The binder covered a patch of the ribonuclease P protein component from Adlercreutzia where strands, helices and loops brought together nonpolar side chains, exposed backbone and a few charges.

Target sequence: METIKSNAEISKIFKEGKKSSNKYITVIIFPKNLEELSLNADFEHGLNGRVAFIAGRKNGNACWRNRAKRRLRELTKQFNGPWSGYDVLLVAKHSLTEANYSKVSSTIKNTLQELGLVEPGAE

The starting binder, a 117-residue nanobody: QVQLVESGGGLVQPGGSLRLSCAASRSITRSYIVGWYRQAPGKERESVASHFHEDMTRYADSVKGRFTISRDNAKNTVYLQMNSLKPEDTAVYYCTTYHVVRRELSWGQGTQVTVSS

A model of the two together, with the target as the first chain:
Amino acid sequence: METIKSNAEISKIFKEGKKSSNKYITVIIFPKNLEELSLNADFEHGLNGRVAFIAGRKNGNACWRNRAKRRLRELTKQFNGPWSGYDVLLVAKHSLTEANYSKVSSTIKNTLQELGLVEPGAE
Amino acid sequence: QVQLVESGGGLVQPGGSLRLSCAASRSITRSYIVGWYRQAPGKERESVASHFHEDMTRYADSVKGRFTISRDNAKNTVYLQMNSLKPEDTAVYYCTTYHVVRRELSWGQGTQVTVSS
């Protein structure tokens, strides 16, 4: 799973990305630059998505932050992320770790569908 | 796969305008990224403009302010408005669609744009 490593890039996505929120997470999507979308022989390489899992200290201690990021990684795998063409931030809210996985998953699926990252009726 | 047919290419003088159209064989939903690429003789194919979800767009630096990508999902059509054309814009222009979920790429056959006196 490819991740966004640069704090500068993460900051830019926070400022300029399109946001969609629910009670468990905020999802921020940002289109990759055209240079990253090269369509030469390695088109699929140029469209590889990236993710970052954000769990802020104001929402919980280190133990909570690790659990939150683990759950975000599992949800990302479930919904076939990273999503091609995009850099995506998944920002945890405290409640992400407090509800059962099925409720969280169902709610997040709806948010991802609104953003076009999951097809209606897909699992 | 989506079948794509481009039209609107032709010969134009420097400073002129053209509007390219790309008809898609099926509905272009919000799960599609659409784009225009071009290839000049002896050069590699390059991205010109892309239209993402939520009306987000990207343009090559060489065309910013001159070209505008748009789409009309009701007509299953992608457009490229090209203004202030330069000889350097001479190329075959290709329409593309990419389905983010199914990871399916489709290319049109291309339309020639020639900018010369």
């Amino acid at each position: 799973m490819e991740t966004i490593k640069s704090n500068a890039e993460i900051s830019k996505i926070f400022k300029e990305g399109k946001k969609s929120s629910n009670k468990y997470i905020t999802v921020i999507i940002f289109p990759k630059n055209l240079e990253e979308l090269s369509l030469n022989a390695d088109f699929e390489h140029g469209l590889n998505g990236r993710v970052a899992f954000i769990a802020g200290r104001k929402n919980g201690n280190a133990c909570w932050r690790n659990r939150a990021k683990r759950r975000l990684r599992e949800l990302t795998k479930q919904f076939n992320g990273p999503w091609s063409g995009y850099d995506v931030l998944l920002v945890a809210k405290h409640s992400l770790t407090e509800a059962n996985y099925s409720k969280v998953s169902s709610t997040i699926k709806n948010t991802l569908q609104e953003l076009g990252l999951v097809e209606p009726g897909a699992e | 796969q989506v079948q794509l047919v481009e039209s609107g290419g032709g010969l134009v003088q420097p400073g002129g305008s053209l509007r390219l159209s790309c008809a898609a064989s099926r509905s272009i939903t919000r799960s599609y990224i659409v784009g225009w690429y071009r290839q000049a003789p002896g050069k590699e194919r390059e991205s010109v403009a892309s239209h993402f979800h939520e009306d987000m767009t990207r343009y090559a630096d060489s065309v910013k302010g001159r070209f505008t990508i748009s789409r009309d999902n009701a007509k299953n059509t992608v457009y490229l408005q090209m203004n202030s054309l330069k000889p350097e814009d001479t190329a075959v222009y290709y329409c593309t669609t990419y389905h983010v979920v199914r990871r399916e790429l489709s290319w049109g056959q291309g339309t020639q744009v020639t900018v010369s006196s």

Residues are numbered sequentially along each chain, not by an antibody scheme. All structures and outcomes below were predicted, and none was tested at the bench. Each mutant was built on the current lead, initially the starting binder.

With I33->A, Y59->Q and L105->N, predicted binding deteriorated. I33, in the first binding loop (CDR1), had rested against target G85 and Y86, and L105, in CDR3, against target F43. Both contacts vanished, as did a faint one at position 59. Lost nonpolar packing was a plausible cause.

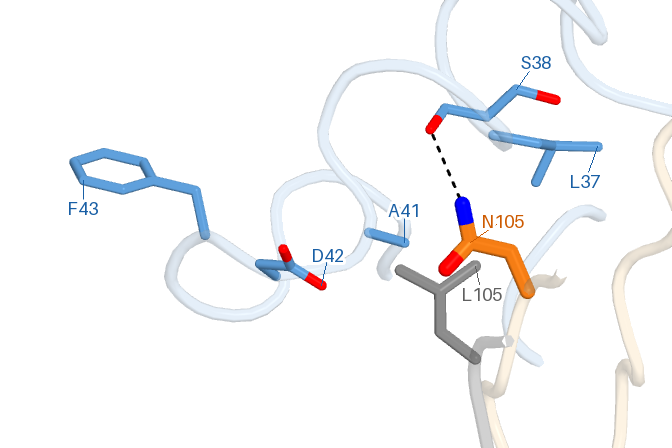
L105->N near target D42 and F43, with the old side chain gray, the new one orange and target residues blue. These views use one predicted model apiece and draw its polar contacts as dashes; the description keeps to bonds found in a majority of the models.

The S31->R, E54->D, Y98->F form was predicted to grip less tightly than the current lead. R31 and D54 formed salt bridges with target E119 and K18, respectively. Without its hydroxyl, however, CDR3 residue 98 lost its hydrogen bond to target S84. It also left target F43, while binder H99 let go of E119.

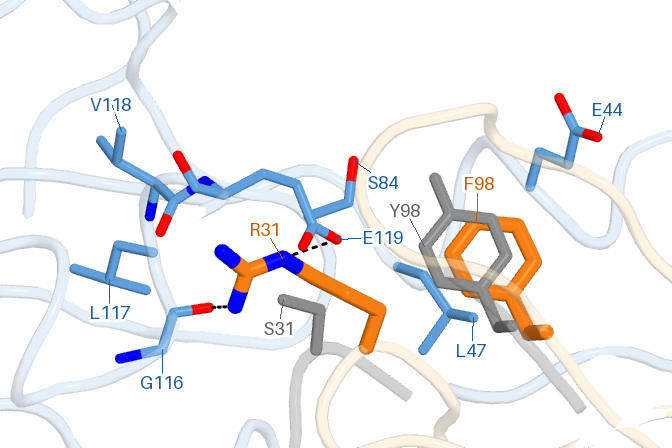
Y98->F and S31->R near target L47, S84 and E119.

Modelling placed E104->R with L105->F above the current lead. The larger F105 kept target F43 and also reached target L47, while position 104 made no lasting contact before or after. Broader packing may have helped, but the charge reversal was not tested separately. Both replacements were carried forward.

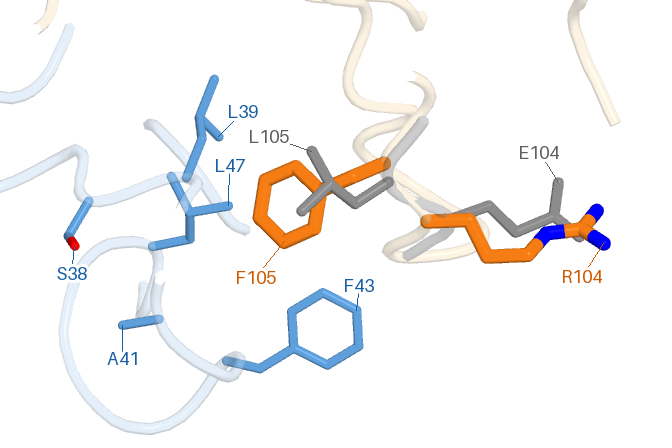
L105->F and E104->R near target F43 and L47.

The F52->D, E54->L, V100->Y mutant was expected to bind far more weakly than the current lead. It could not be placed reliably on the target, so its contacts were unknown. In CDR2, it had given up the ring that lay against target P31 and Y86 and the acid paired with target K18.

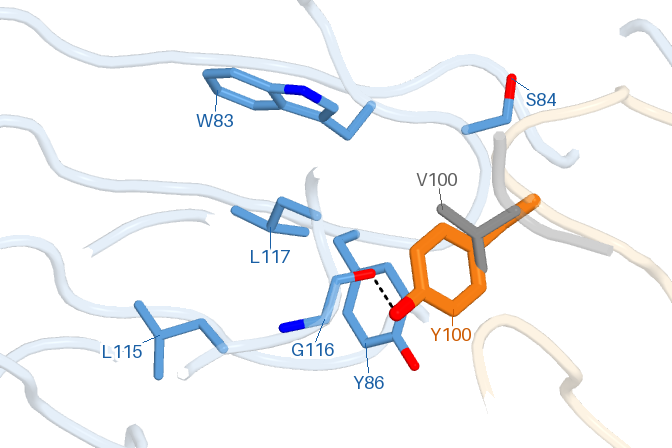
V100->Y with target W83, S84 and Y86.

For R58->W, V101->L and R103->W, computed binding fell sharply. R58 had hydrogen-bonded to the target backbone at P31, and R103 at N80 and P82. The tryptophans offered only packing, while L101 kept the valine's contacts and added target L117. Bulky rings may have suited these polar sites poorly.

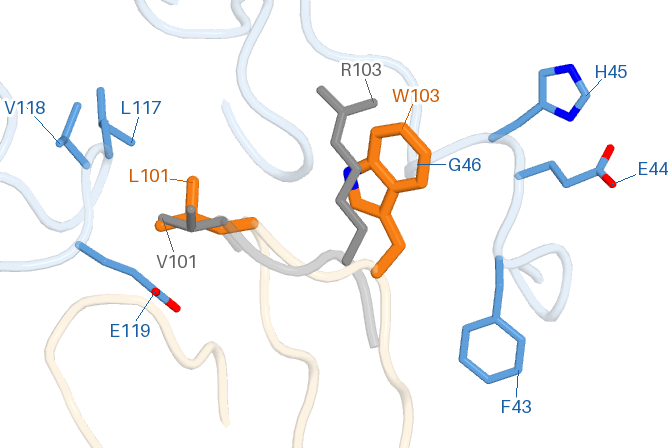
V101->L and R103->W near target G46, L117 and V118.

The R30->L, S31->R, R58->Q form had a looser predicted grip than the current lead. L30 only grazed target E114 and G116, where arginine had packed. R31 exchanged a backbone hydrogen bond at target G116 for a salt bridge to E119, and Q58 left target P31 to bond with the backbone of K32 and L34. The new polar contacts apparently did not repay the losses.

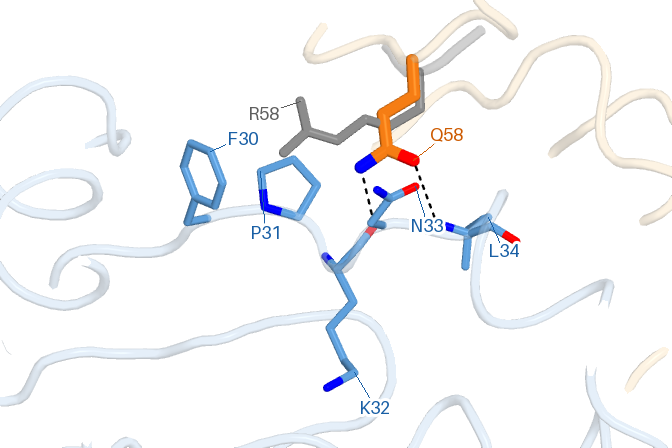
R58->Q near target P31, K32 and L34.

Calculation put S31->Q, S50->L and E54->D about level with the current lead, which was retained. L50 settled against target L34 and L37, which serine had only brushed, and D54 preserved the salt bridge to target K18. Residue 31 moved its hydrogen bond from target G116 to V118. Gains and losses may have cancelled.

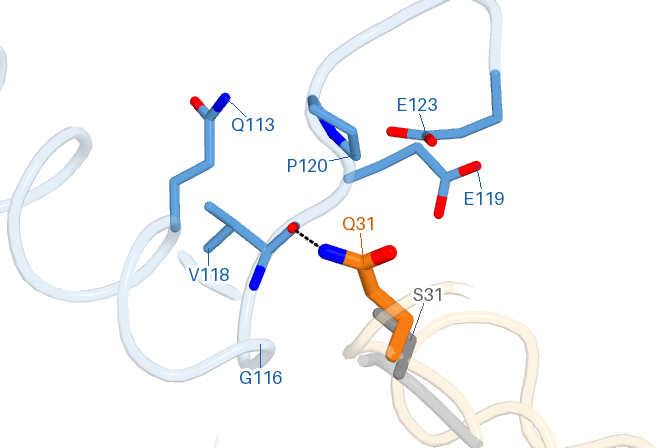
S31->Q near target G116 and V118.

Much weaker binding was expected of the V100->L, V101->A mutant. L100 lodged against target S84 and Y86, but the short A101 lost target V118 and E119. The whole binder shifted, breaking the bond from its S31 to target G116. The balance of sizes at these CDR3 positions may therefore have helped seat it.

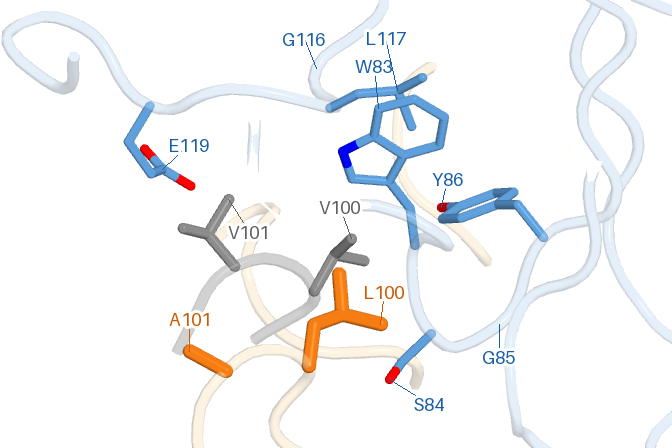
V100->L and V101->A near target S84, Y86 and E119.

With S31->Q, Y98->F and R104->Y, predicted binding declined relative to the current lead. Q31 lacked the serine's bond to target G116, and position 104 still made no steady contact. F98 again lost target F43 and the bond to S84, suggesting, without isolating, a role for the tyrosine hydroxyl.

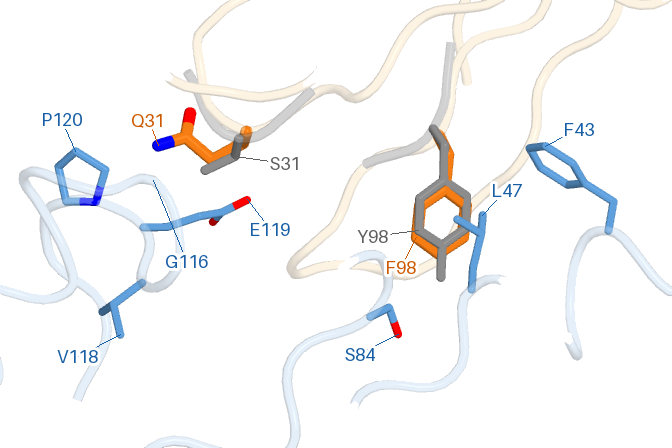
Y98->F and S31->Q near target F43, S84 and G116.

The F52->H, H99->Q form was modelled as holding the target far less tightly. H52 still met target P31 and Y86, though with a smaller, more polar ring. Q99 scarcely reached target E119, which histidine had both leaned on and hydrogen-bonded to. Either change could have been responsible.

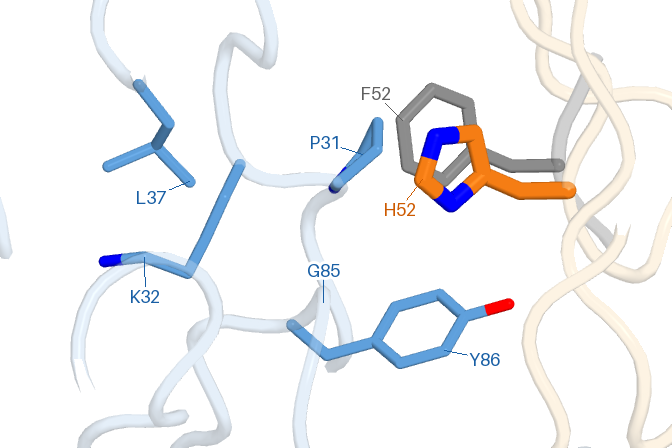
F52->H near target P31 and Y86.

The prediction for E54->D with R103->L stood roughly level with the current lead, and neither was adopted. The shorter acid still paired with target K18. L103 lost the bonds to the target backbone at N80 and P82, which thus seemed dispensable here, perhaps offset by gains such as a bond from binder R30 to target E114.

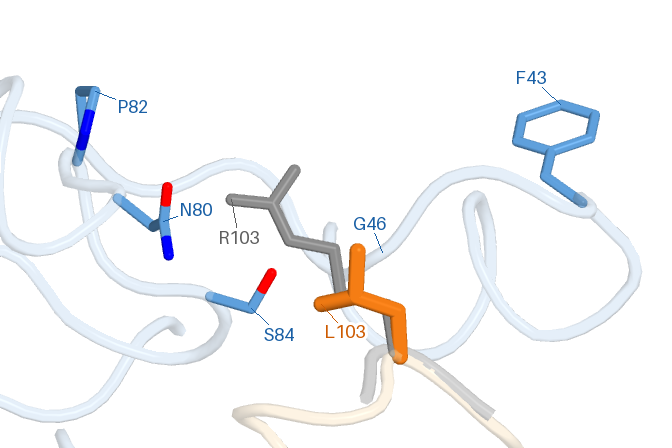
R103->L near target N80, P82 and S84.

The T96->R mutant was expected to bind on par with the current lead and was not kept. The long arginine reached from CDR3 to hydrogen-bond with the backbone of target S38, where threonine had made no stable contact. Binder F105 meanwhile lost target F43, possibly erasing the benefit.

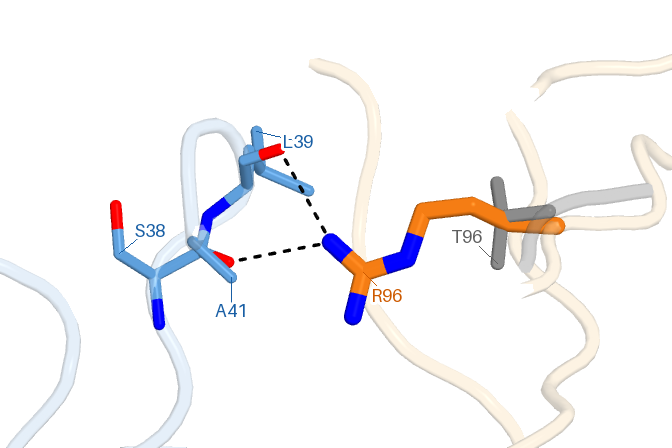
T96->R near target S38 and L39.

For S31->Q with F52->D, computed binding deteriorated severely, and no dependable bound arrangement emerged. Q31 had appeared in milder outcomes, whereas both mutants containing D52 had fared this badly. The likely fault was a charge where phenylalanine had covered the nonpolar rings of target P31 and Y86, since burying a carboxylate is costly.

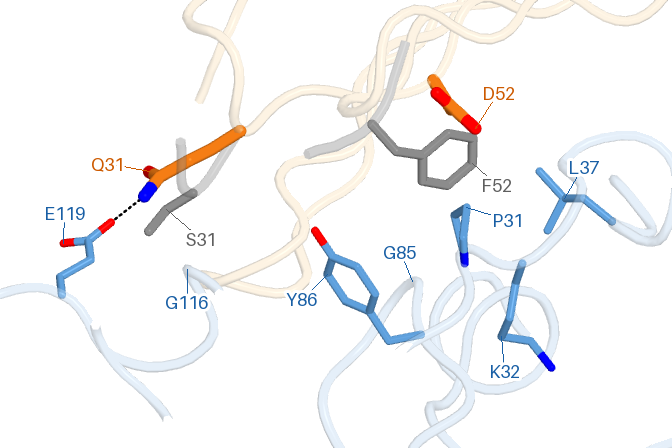
F52->D and S31->Q with target P31, Y86 and G116.

The H53->Y form was predicted to grip more tightly and became the current lead. Like histidine, this CDR2 tyrosine touched target I29 and L115 and made hydrogen bonds to target Y86 and E114. Its larger ring also lay against K18 and Y86 of the target. Nearby, binder D55 gained a salt bridge to K18, and binder R30 a bond to the E114 backbone. Here the credit belonged to one replacement, which probably filled the site better.

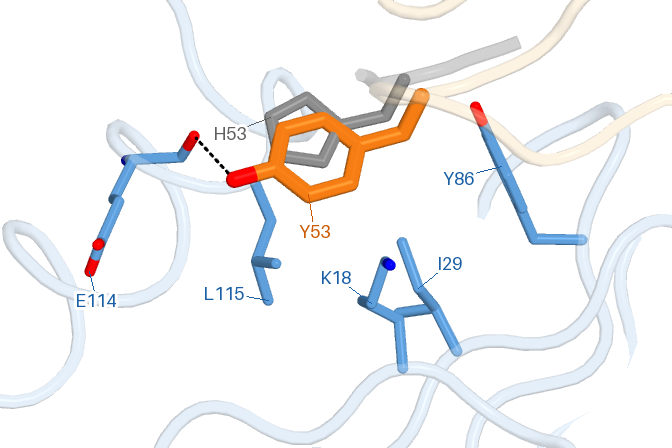
H53->Y near target K18, I29, Y86 and L115.

Modelling ranked H99->N about even with the current lead, so histidine stayed. Asparagine lost the packing against target E119 but, unlike the earlier glutamine, kept the hydrogen bond. That bond seemed to matter more than the ring.

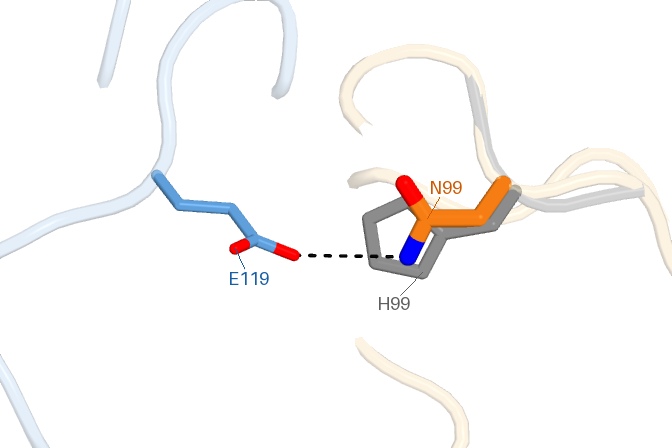
H99->N near target E119.

The S50->K, R58->G, R103->G mutant was expected to bind more weakly than the current lead. K50 lay along target L34 and L37, but the glycines surrendered hydrogen bonds to target P31, N80, P82 and S84. These losses, added flexibility or a charge beside leucines could each have contributed.

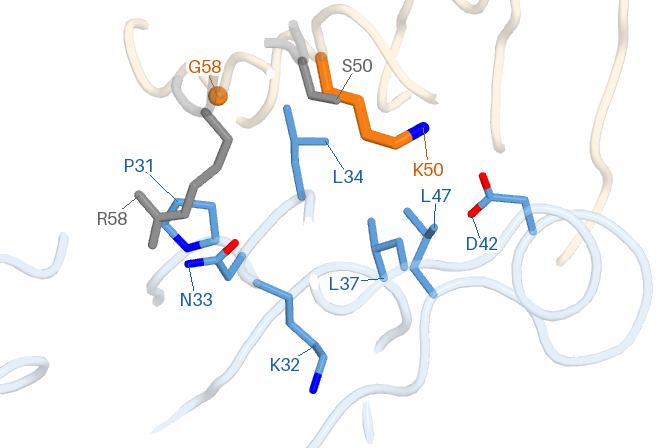
R58->G and S50->K near target P31, L34 and L37.

With S31->T, Y53->H and H99->K, predicted binding dropped steeply. T31 and K99 both engaged target E119, the lysine through a salt bridge. Yet H53 lacked the tyrosine's contacts with target K18, I29 and L115, and binder E54 and D55 lost their bridges to K18. Undoing the tyrosine probably explained part of the drop.

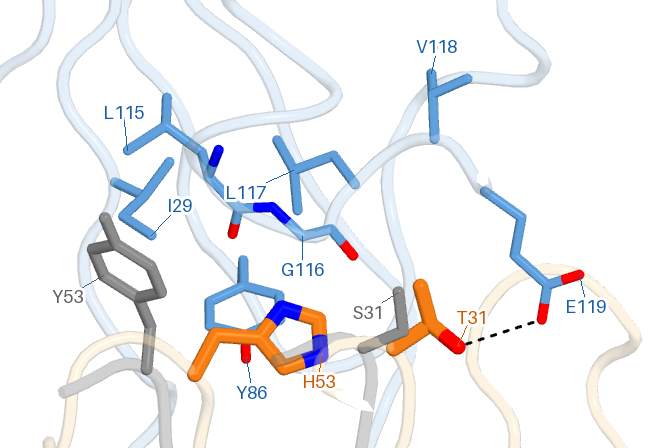
Y53->H and S31->T near target I29, Y86 and E119.

The S50->V, E54->D, F105->L form had a tighter predicted grip and became the current lead. V50 set a nonpolar side chain against target L34 and L37, and D54 maintained the bridge to target K18. L105 traded target F43 for L39 and E44, bonding to the latter through its own backbone. Binder F52 and T96 gained packing on target L37 and L39, respectively. Closer contact along this leucine-rich stretch apparently outweighed losses at binder Y53 and D55, although no single replacement could be credited.

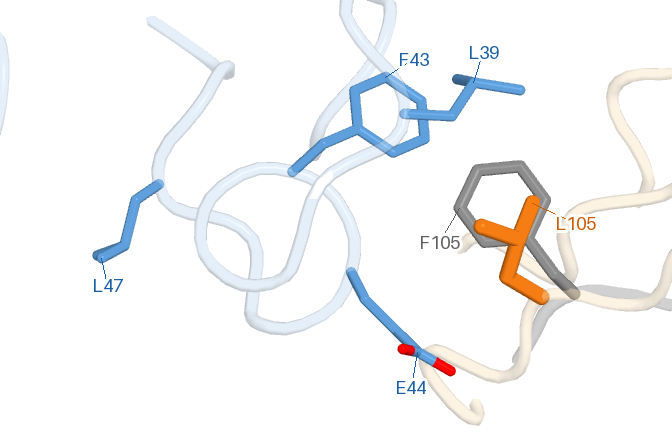
F105->L near target L39, F43 and E44.

This mutant was the best overall, with far better predicted binding than the start and a confidently modelled interface. It carried S50->V, H53->Y, E54->D and E104->R, position 105 having returned to leucine.

Final sequence: QVQLVESGGGLVQPGGSLRLSCAASRSITRSYIVGWYRQAPGKERESVAVHFYDDMTRYADSVKGRFTISRDNAKNTVYLQMNSLKPEDTAVYYCTTYHVVRRRLSWGQGTQVTVSS

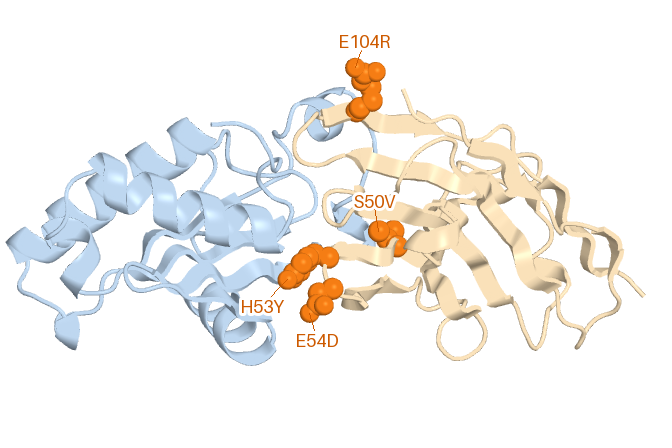
The final complex, with the target pale blue, the binder pale orange and side chains that differ from the start as orange spheres.

The predictions favored a binder with an aromatic pair in CDR2: phenylalanine at 52 over target P31 and Y86, and tyrosine at 53 against target I29, Y86 and L115. Beside them, the best design had a nonpolar residue at 50 for the target's leucines and an acid at 54, where either length reached target K18. In CDR3, they favored tyrosine at 98, a side chain at 99 that hydrogen-bonded to target E119 (histidine or asparagine), valines at 100 and 101, and leucine or phenylalanine at 105. Binder R30, S31 and R58 supplied bonds to the target backbone, while R103 appeared more negotiable.

The predictions argued against aspartate at 52, removing the hydroxyl at 98, shrinking 33 or 101, and putting tryptophans or glycines at 58 and 103, though all these warnings came from combined replacements. Introducing a salt bridge to target E119 from position 31 or 99 never made up for the accompanying losses.